The target was an AraC family transcriptional regulator from Cyanophyceae, possibly a single domain of it.

Target sequence: MKPKTIEKIYEARARLVAQLESPPSVLELAQQVGLCDRTLRRGFRELFGTSVIGYLTQQRLYQAKDLLSQGNYTVAEVANNVGYSHLGHFSAAFRKQFGVSPKQWMLSN

Starting nanobody (VHH), numbered sequentially along the chain: DVQLQASGGGSVQAGGSLRLSCVASQNLSPGDILGWYRQVPGSQRERVALIVDGYAFYAGSVEGRFTISRDNAKNSIYLQMNNLKPEDSAVYYCRAYDFPSYWGQGTQVTVSS

Predicted complex (target, then binder):
């Protein structure tokens, strides 16, 4: 992978993290950094070990875990804050990543 | 565990400046996700600045007034805050790593009109 391509993939990661609540599409993200979407997808797997959407999901779930630990929010408020419109989807993803439900995490923290 | 030490808070008149510092106990990697957050009592922490791979991002309320920077030699991140407003009064926290997250100790910023 060329050094300029590696730089653009790191910029794409930075842009994605800055926009977790309202992220660009994969195509929009590729356009923002001057890559075709195939190169962006390959670069994320090679450099970060996951898809663009997989990376977004991981970031949202770690942010949700931090918000739940603060104790000032309902599970629904946390889901909305990290960009989930469906509480059921959020809860399932959180359980898949961390092995416990968001409510159980909040209570045991 | 990585320890974070935030400093540079204090009291200042509106229109003034402050520079916050955050020193990590271990070397930070170039790929680390680093940022500054602030919290007013009764509210959630809000992100005011983020730096990732040398790219800086700001909340709209502070854009043009705040600058996040990184000094790899000193293992530190900074927040230069110019033209401070009473609305900027909060406890400021630094954060390192995206997986898992680490929070820094808070430093109080108080801006009087």
């Amino acid at each position: 992978m060329k050094p300029k391509t590696i730089e653009k993939i790191y910029e794409a990661r930075a842009r994605l993290v800055a926009q977790l609540e309202s992220p660009p599409s994969v195509l929009e993200l590729a356009q923002q950094v001057g890559l075709c979407d195939r190169t962006l997808r390959r670069g994320f797997r090679e450099l970060f070990g996951t898809s663009v959407i997989g990376y977004l999901t991981q970031q949202r779930l770690y942010q949700a875990k931090d918000l739940l630990s603060q104790g000032n929010y309902t599970v629904a408020e946390v889901a909305n804050n990290v960009g989930y419109s469906h509480l059921g989807h959020f809860s399932a993803a959180f359980r898949k990543q961390f092995g416990v439900s968001p409510k159980q995490w909040m209570l045991s923290n | 565990d990585v320890q974070l030490q935030a400093s540079g808070g204090g009291s200042v008149q509106a229109g003034g400046s402050l520079r916050l510092s955050c020193v990590a106990s271990q070397n930070l990697s170039p790929g680390d996700i680093l940022g500054w957050y602030r919290q007013v009592p009764g509210s959630q922490r809000e992100r005011v600045a983020l730096i990732v791979d040398g790219y800086a991002f700001y909340a709209g309320s502070v854009e043009g007034r705040f600058t996040i920077s990184r000094d790899n030699a000193k293992n530190s991140i900074y927040l230069q805050m110019n033209n401070l407003k009473p609305e900027d009064s909060a406890v400021y926290y630094c954060r390192a790593y995206d997986f898992p997250s680490y929070w820094g100790q808070g430093t109080q910023v108080t801006v009087s009109s």

All structures and outcomes were computed, and none was confirmed by experiment.

The mutant F57K+F99T changed the nanobody's CDR2 residue Phe57, which lay against target Ala14, Arg15 and Ala18, and its CDR3 residue Phe99, which had no steady contact. Predicted binding was much weaker, and the model could not place the mutant reliably. Lysine may have suited the alanines poorly and been repelled by Arg15, although the two mutations were not separated.

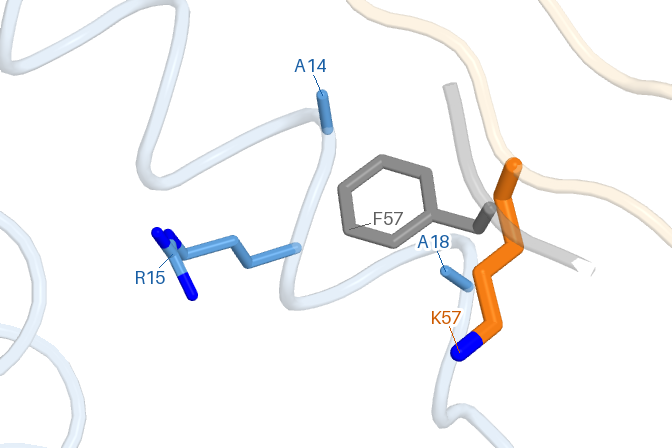
F57K beside target Ala14, Arg15 and Ala18, with the old side chain in gray, the new one in orange and target residues in blue. In every panel, a dashed line is a polar contact in that particular model; only those that persist from model to model count as bonds in the text.

In G31E+Y55K, the mutations fell on CDR1 Gly31, whose backbone hydrogen-bonded to target Arg13, and CDR2 Tyr55, which rested on target Glu11 and Ala14. The mutant came out far behind in the prediction, with no dependable binding geometry. Charges complementary to Arg13 and Glu11 apparently could not make up for glycine's compactness or tyrosine's flat surface.

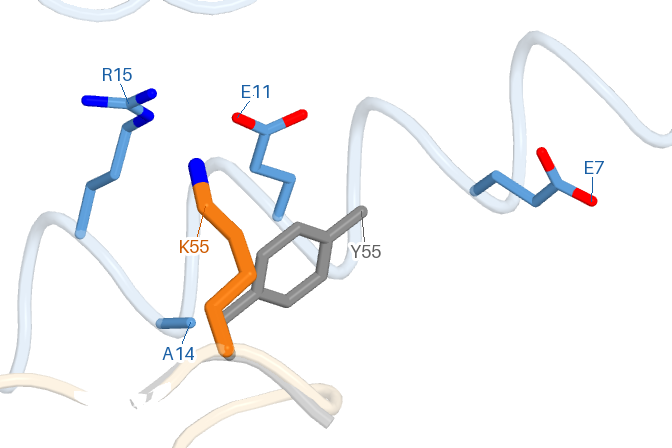
Y55K laid onto the earlier pose, with target Glu7, Glu11, Ala14 and Arg15.

F57Y+D98R added a hydroxyl to the ring covering target Ala14, Arg15 and Ala18 and reversed the charge of CDR3 Asp98, a hydrogen-bond partner of target Gln59. It was expected to be a much weaker binder. Its placement was uncertain, so contacts could not show which mutation was responsible.

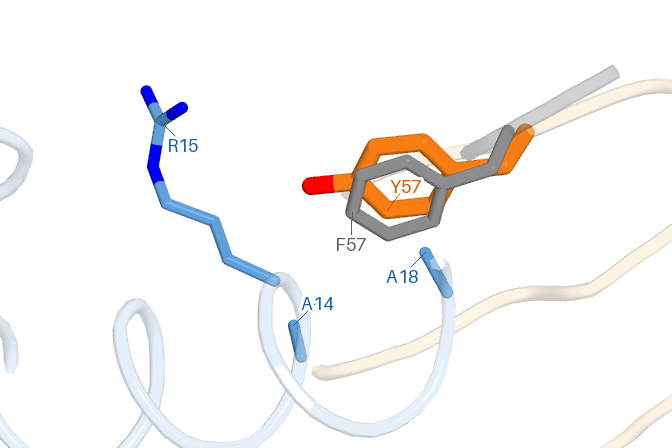
F57Y with target Ala14, Arg15 and Ala18.

L50V+D53Y altered two CDR2 residues: Leu50, which touched target Val17 and Ala18, and Asp53, which lay on target Tyr10 and formed a salt bridge with Arg13. The prediction put this mutant far behind and did not settle on a pose. Tyrosine could not form that salt bridge, and the shorter valine may have fallen short of the nonpolar patch.

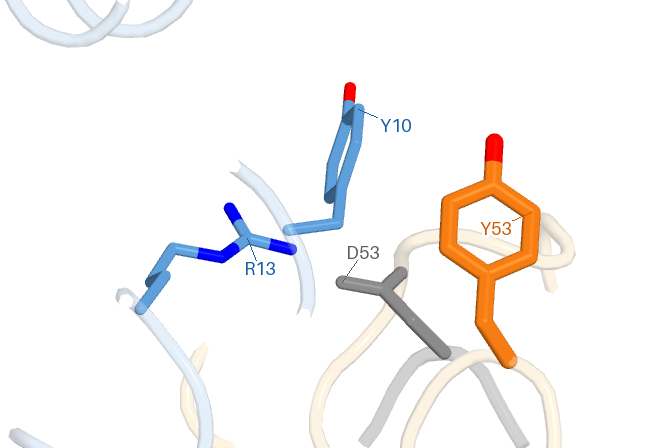
D53Y with target Tyr10 and Arg13.

D53I+F99Y replaced the same aspartate, paired with target Arg13, and added a hydroxyl to the nanobody's unengaged Phe99. This mutant was predicted to bind more weakly and had no reliable pose. Loss of the negative charge beside Arg13 was again a plausible cause.

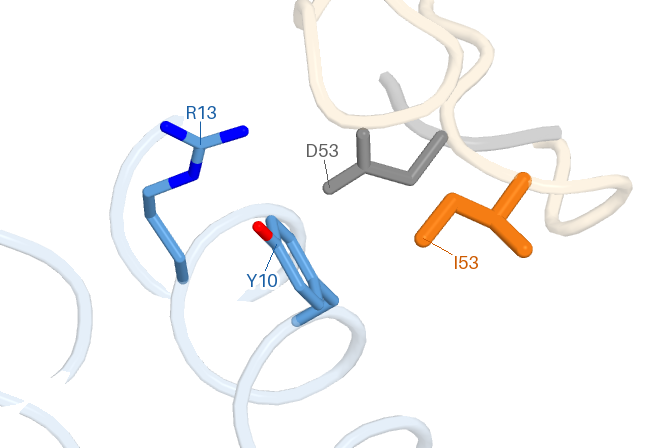
D53I with target Tyr10 and Arg13.

L50I+S101D exchanged the leucine on target Val17 and Ala18 for its isomer and put an acid at CDR3 Ser101, which only grazed target Asp66. Predicted binding was much weaker, and the arrangement of the complex was unresolved. Branching nearer the backbone may have spoiled the fit at position 50, or Asp66 may have repelled the new aspartate.

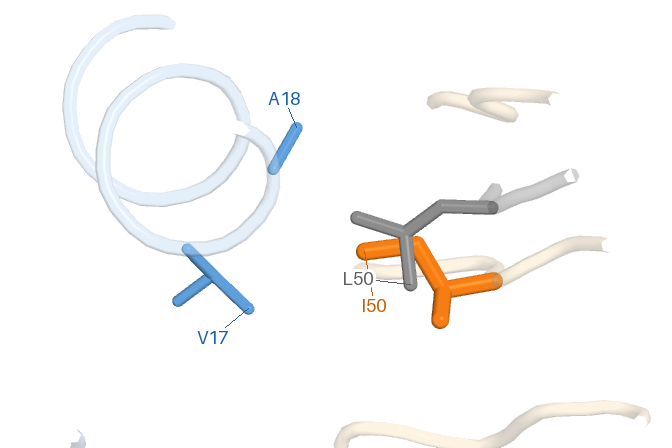
L50I with target Val17 and Ala18.

F57E+F99L substituted an acid for the ring on target Ala14, Arg15 and Ala18, and leucine for Phe99, which lacked a stable partner. The mutant came out behind in the prediction and could not be positioned with confidence. Glutamate could in principle pair with Arg15, but probably covered the alanines less well than phenylalanine.

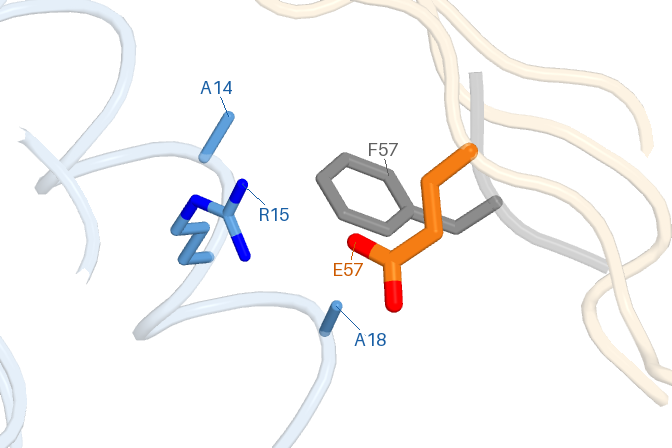
F57E with target Ala14, Arg15 and Ala18.

L50Q+Y55Q placed glutamine at two CDR2 sites, one touching target Val17 and Ala18 and the other target Glu11 and Ala14. A much weaker binder was expected, and no trustworthy pose emerged. Flexible, polar side chains were probably poor substitutes for a leucine and a ring along this helix face.

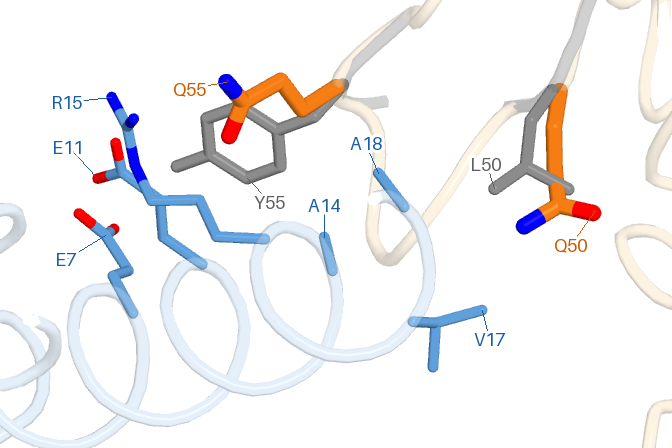
L50Q+Y55Q laid onto the earlier pose, with target Glu7, Glu11, Ala14, Arg15, Val17 and Ala18.

Y97G+F99L changed two CDR3 aromatics, neither in steady contact with the target. The mutant was predicted to bind much more tightly and replaced the starting nanobody as the working design. Gly97 made no stable contact, but Leu99 nestled against target Tyr55, Gln58, Gln59 and Tyr62. Nanobody Asp98 gained a salt bridge to target Arg13, and Val52 reached target Val17. Nanobody Gln39 took over from Gln44 in hydrogen-bonding to target Tyr73, while Arg95 lost its salt bridge to target Asp66. Glycine may have freed the loop to seat the leucine, which had brought no net gain alongside F57E.

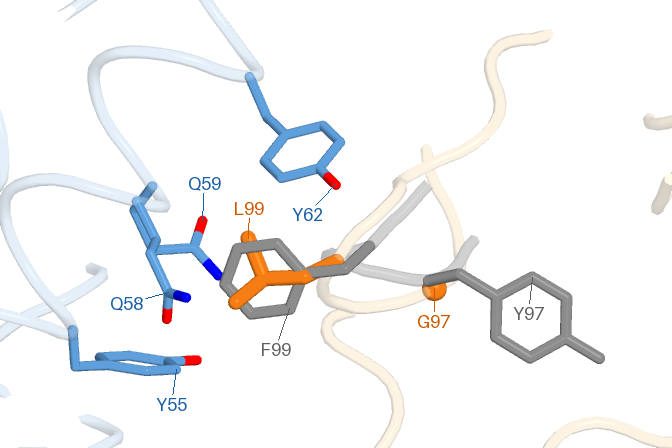
Y97G+F99L with target Tyr55, Gln58, Gln59 and Tyr62.

V52W+L99Y enlarged CDR2 Val52, which touched target Ala14 and Val17, and Leu99, which sat among target Tyr55, Gln58, Gln59 and Tyr62. It fell far behind the working design in the prediction, without a credible pose. Either ring may have been too large for a site fitted by a smaller aliphatic residue.

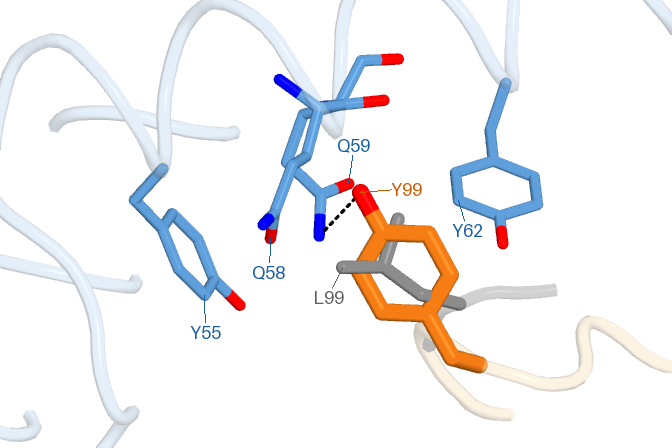
L99Y with target Tyr55, Gln58, Gln59 and Tyr62.

I33W+V52D replaced CDR1 Ile33, in contact with target Val17, and Val52, in contact with target Ala14 and Val17. Predicted binding was far weaker, and the mutant's position was uncertain. Tryptophan may have crowded Val17, while aspartate would have brought a charge onto a nonpolar surface.

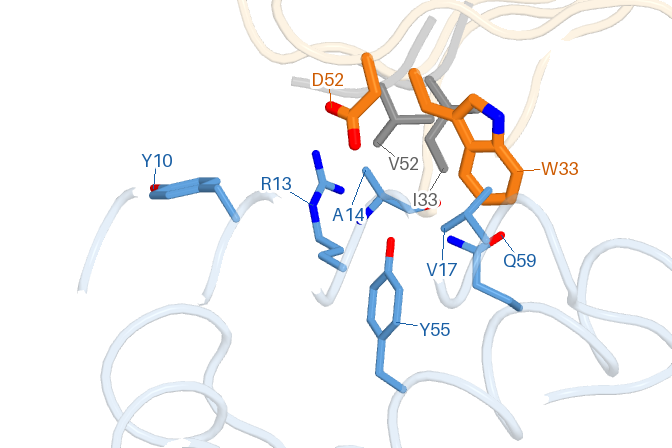
I33W+V52D laid onto the earlier pose, with target Tyr10, Arg13, Ala14, Val17, Tyr55 and Gln59.

G31W+D98A changed the glycine whose backbone bonded to target Arg13, along with Asp98, which by then paired with Arg13 and hydrogen-bonded to target Tyr55 and Gln59. The mutant was expected to be a much weaker binder and was not placed reliably. Position 31 may have had little room for a side chain, and alanine offered no polar group, but neither effect was isolated.

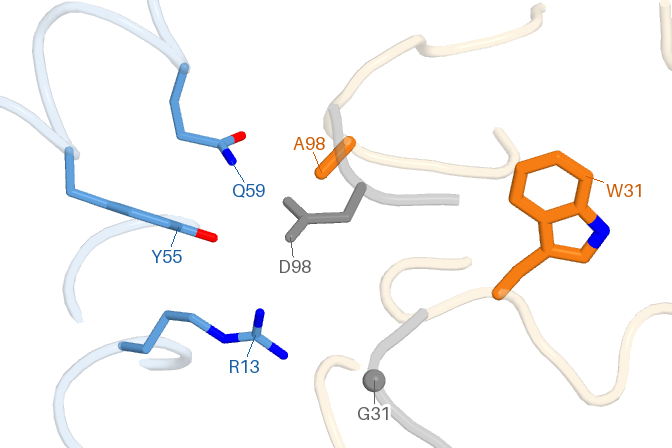
G31W+D98A with target Arg13, Tyr55 and Gln59.

R95Q+P100W altered CDR3 Arg95, then hydrogen-bonded to target Gln59, and Pro100, which lay on target Tyr62. Predicted binding was stronger, and both mutations entered the working design. Gln95 had no steady partner, whereas Trp100 spread across target Val17, Leu20, Tyr62 and Gln63 and hydrogen-bonded to Gln59. Nanobody Asp98 gained a backbone hydrogen bond to Gln59 but lost its salt bridge to Arg13. The contacts of nanobody Gln39 with target Tyr73 and of Val52 with target Val17 also disappeared. The broad indole surface may have outweighed these losses, though R95Q could have contributed.

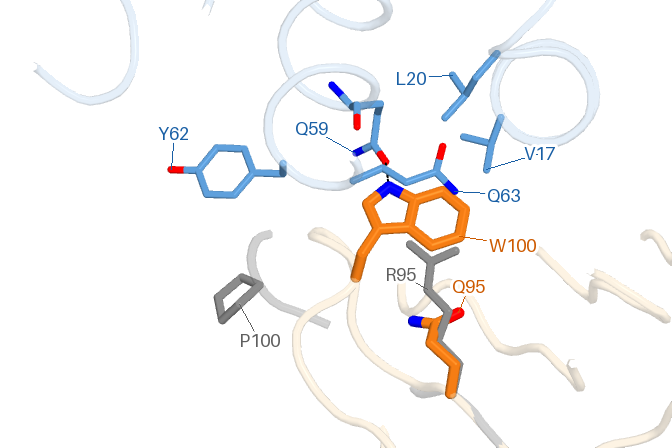
R95Q+P100W, with the old binder laid onto the new pose, beside target Val17, Leu20, Gln59, Tyr62 and Gln63.

D98R+W100E reversed the charge of Asp98, whose backbone bonded to target Gln59, and replaced the tryptophan spanning target Val17, Leu20, Gln59, Tyr62 and Gln63. This mutant came out ahead in the prediction and became the working design. Glu100 stayed against Tyr62 and formed a salt bridge with target Lys65, and nanobody Ser101 settled on target Asp66. Arg98 kept the backbone bond but lay near the like charge of target Arg13. The new salt bridge was a plausible source of the gain. D98R had accompanied a large predicted loss when paired with F57Y in the starting nanobody, so its own effect remained unclear.

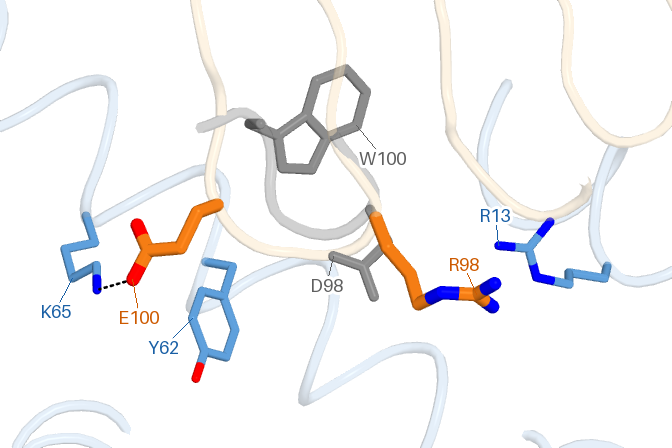
D98R+W100E, with the old binder laid onto the new pose, beside target Arg13, Tyr62 and Lys65.

D53R+R98L changed the aspartate engaging target Tyr10 and Arg13, and the arginine that sat near Arg13 with its backbone bonded to target Gln59. The mutant was predicted to bind much more weakly. Arg53 still touched Tyr10 but formed its salt bridge with target Glu7 instead, and Leu98 retained the backbone bond. As with tyrosine and isoleucine at position 53, losing the acid beside Arg13 was a likely cost, which removing the positive charge at 98 did not offset.

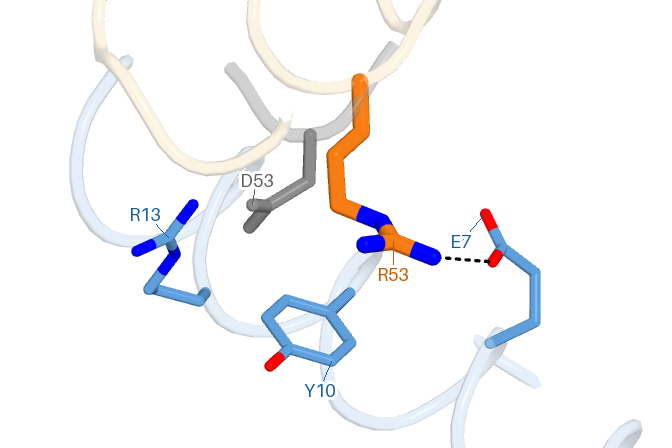
D53R with target Glu7, Tyr10 and Arg13.

L50N+L99K made two leucines polar, Leu50 on target Val17 and Ala18, and Leu99, by then against target Gln58 and Tyr62. The prediction left it far behind the working design, with no dependable pose. Both sites probably favored leucine's shape and nonpolar surface.

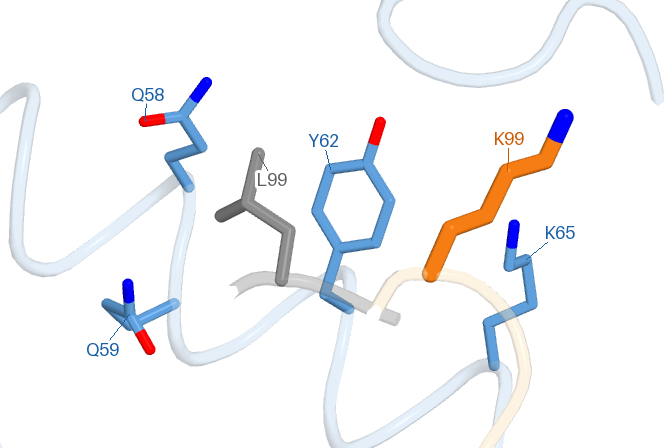
L99K laid onto the earlier pose, with target Gln58, Gln59, Tyr62 and Lys65.

The best design overall carried R95Q+Y97G+D98R+F99L+P100E, all in CDR3. It had a confidently modelled interface and was predicted to bind much more tightly than the starting nanobody.

Final sequence: DVQLQASGGGSVQAGGSLRLSCVASQNLSPGDILGWYRQVPGSQRERVALIVDGYAFYAGSVEGRFTISRDNAKNSIYLQMNNLKPEDSAVYYCQAGRLESYWGQGTQVTVSS

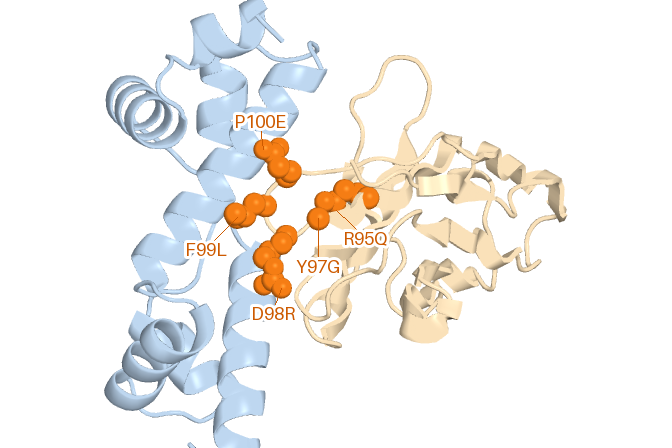
The final complex, with the target in pale blue, the nanobody in pale orange and the side chains that differ from the start as orange spheres.

The predictions favored preserving the CDR1 and CDR2 contacts along the target helix from Tyr10 to Ala18. These comprised the nanobody's aliphatic Ile33, Leu50 and Val52 over target Ala14, Val17 and Ala18, its aromatic Tyr55 and Phe57 alongside, and its Gly31 backbone and acidic Asp53 at target Arg13. Framework Arg47, Gln44 and Trp103 added contacts to target Ala18, Tyr73 and Asp66, respectively.

In CDR3, the predictions favored glycine at 97 together with leucine at 99 against target Gln58 and Tyr62, and a backbone hydrogen bond from position 98 to target Gln59. Position 100 accepted either a broad tryptophan or, in the best design, a glutamate reaching target Lys65. The changes to avoid were removing the acid at 53, putting bulk or charge at 31, 33 or 52, and replacing Leu50, Tyr55, Phe57 or the seated Leu99, even conservatively at 50 and 57. Because all mutations came in pairs, these single-position preferences remained inferences.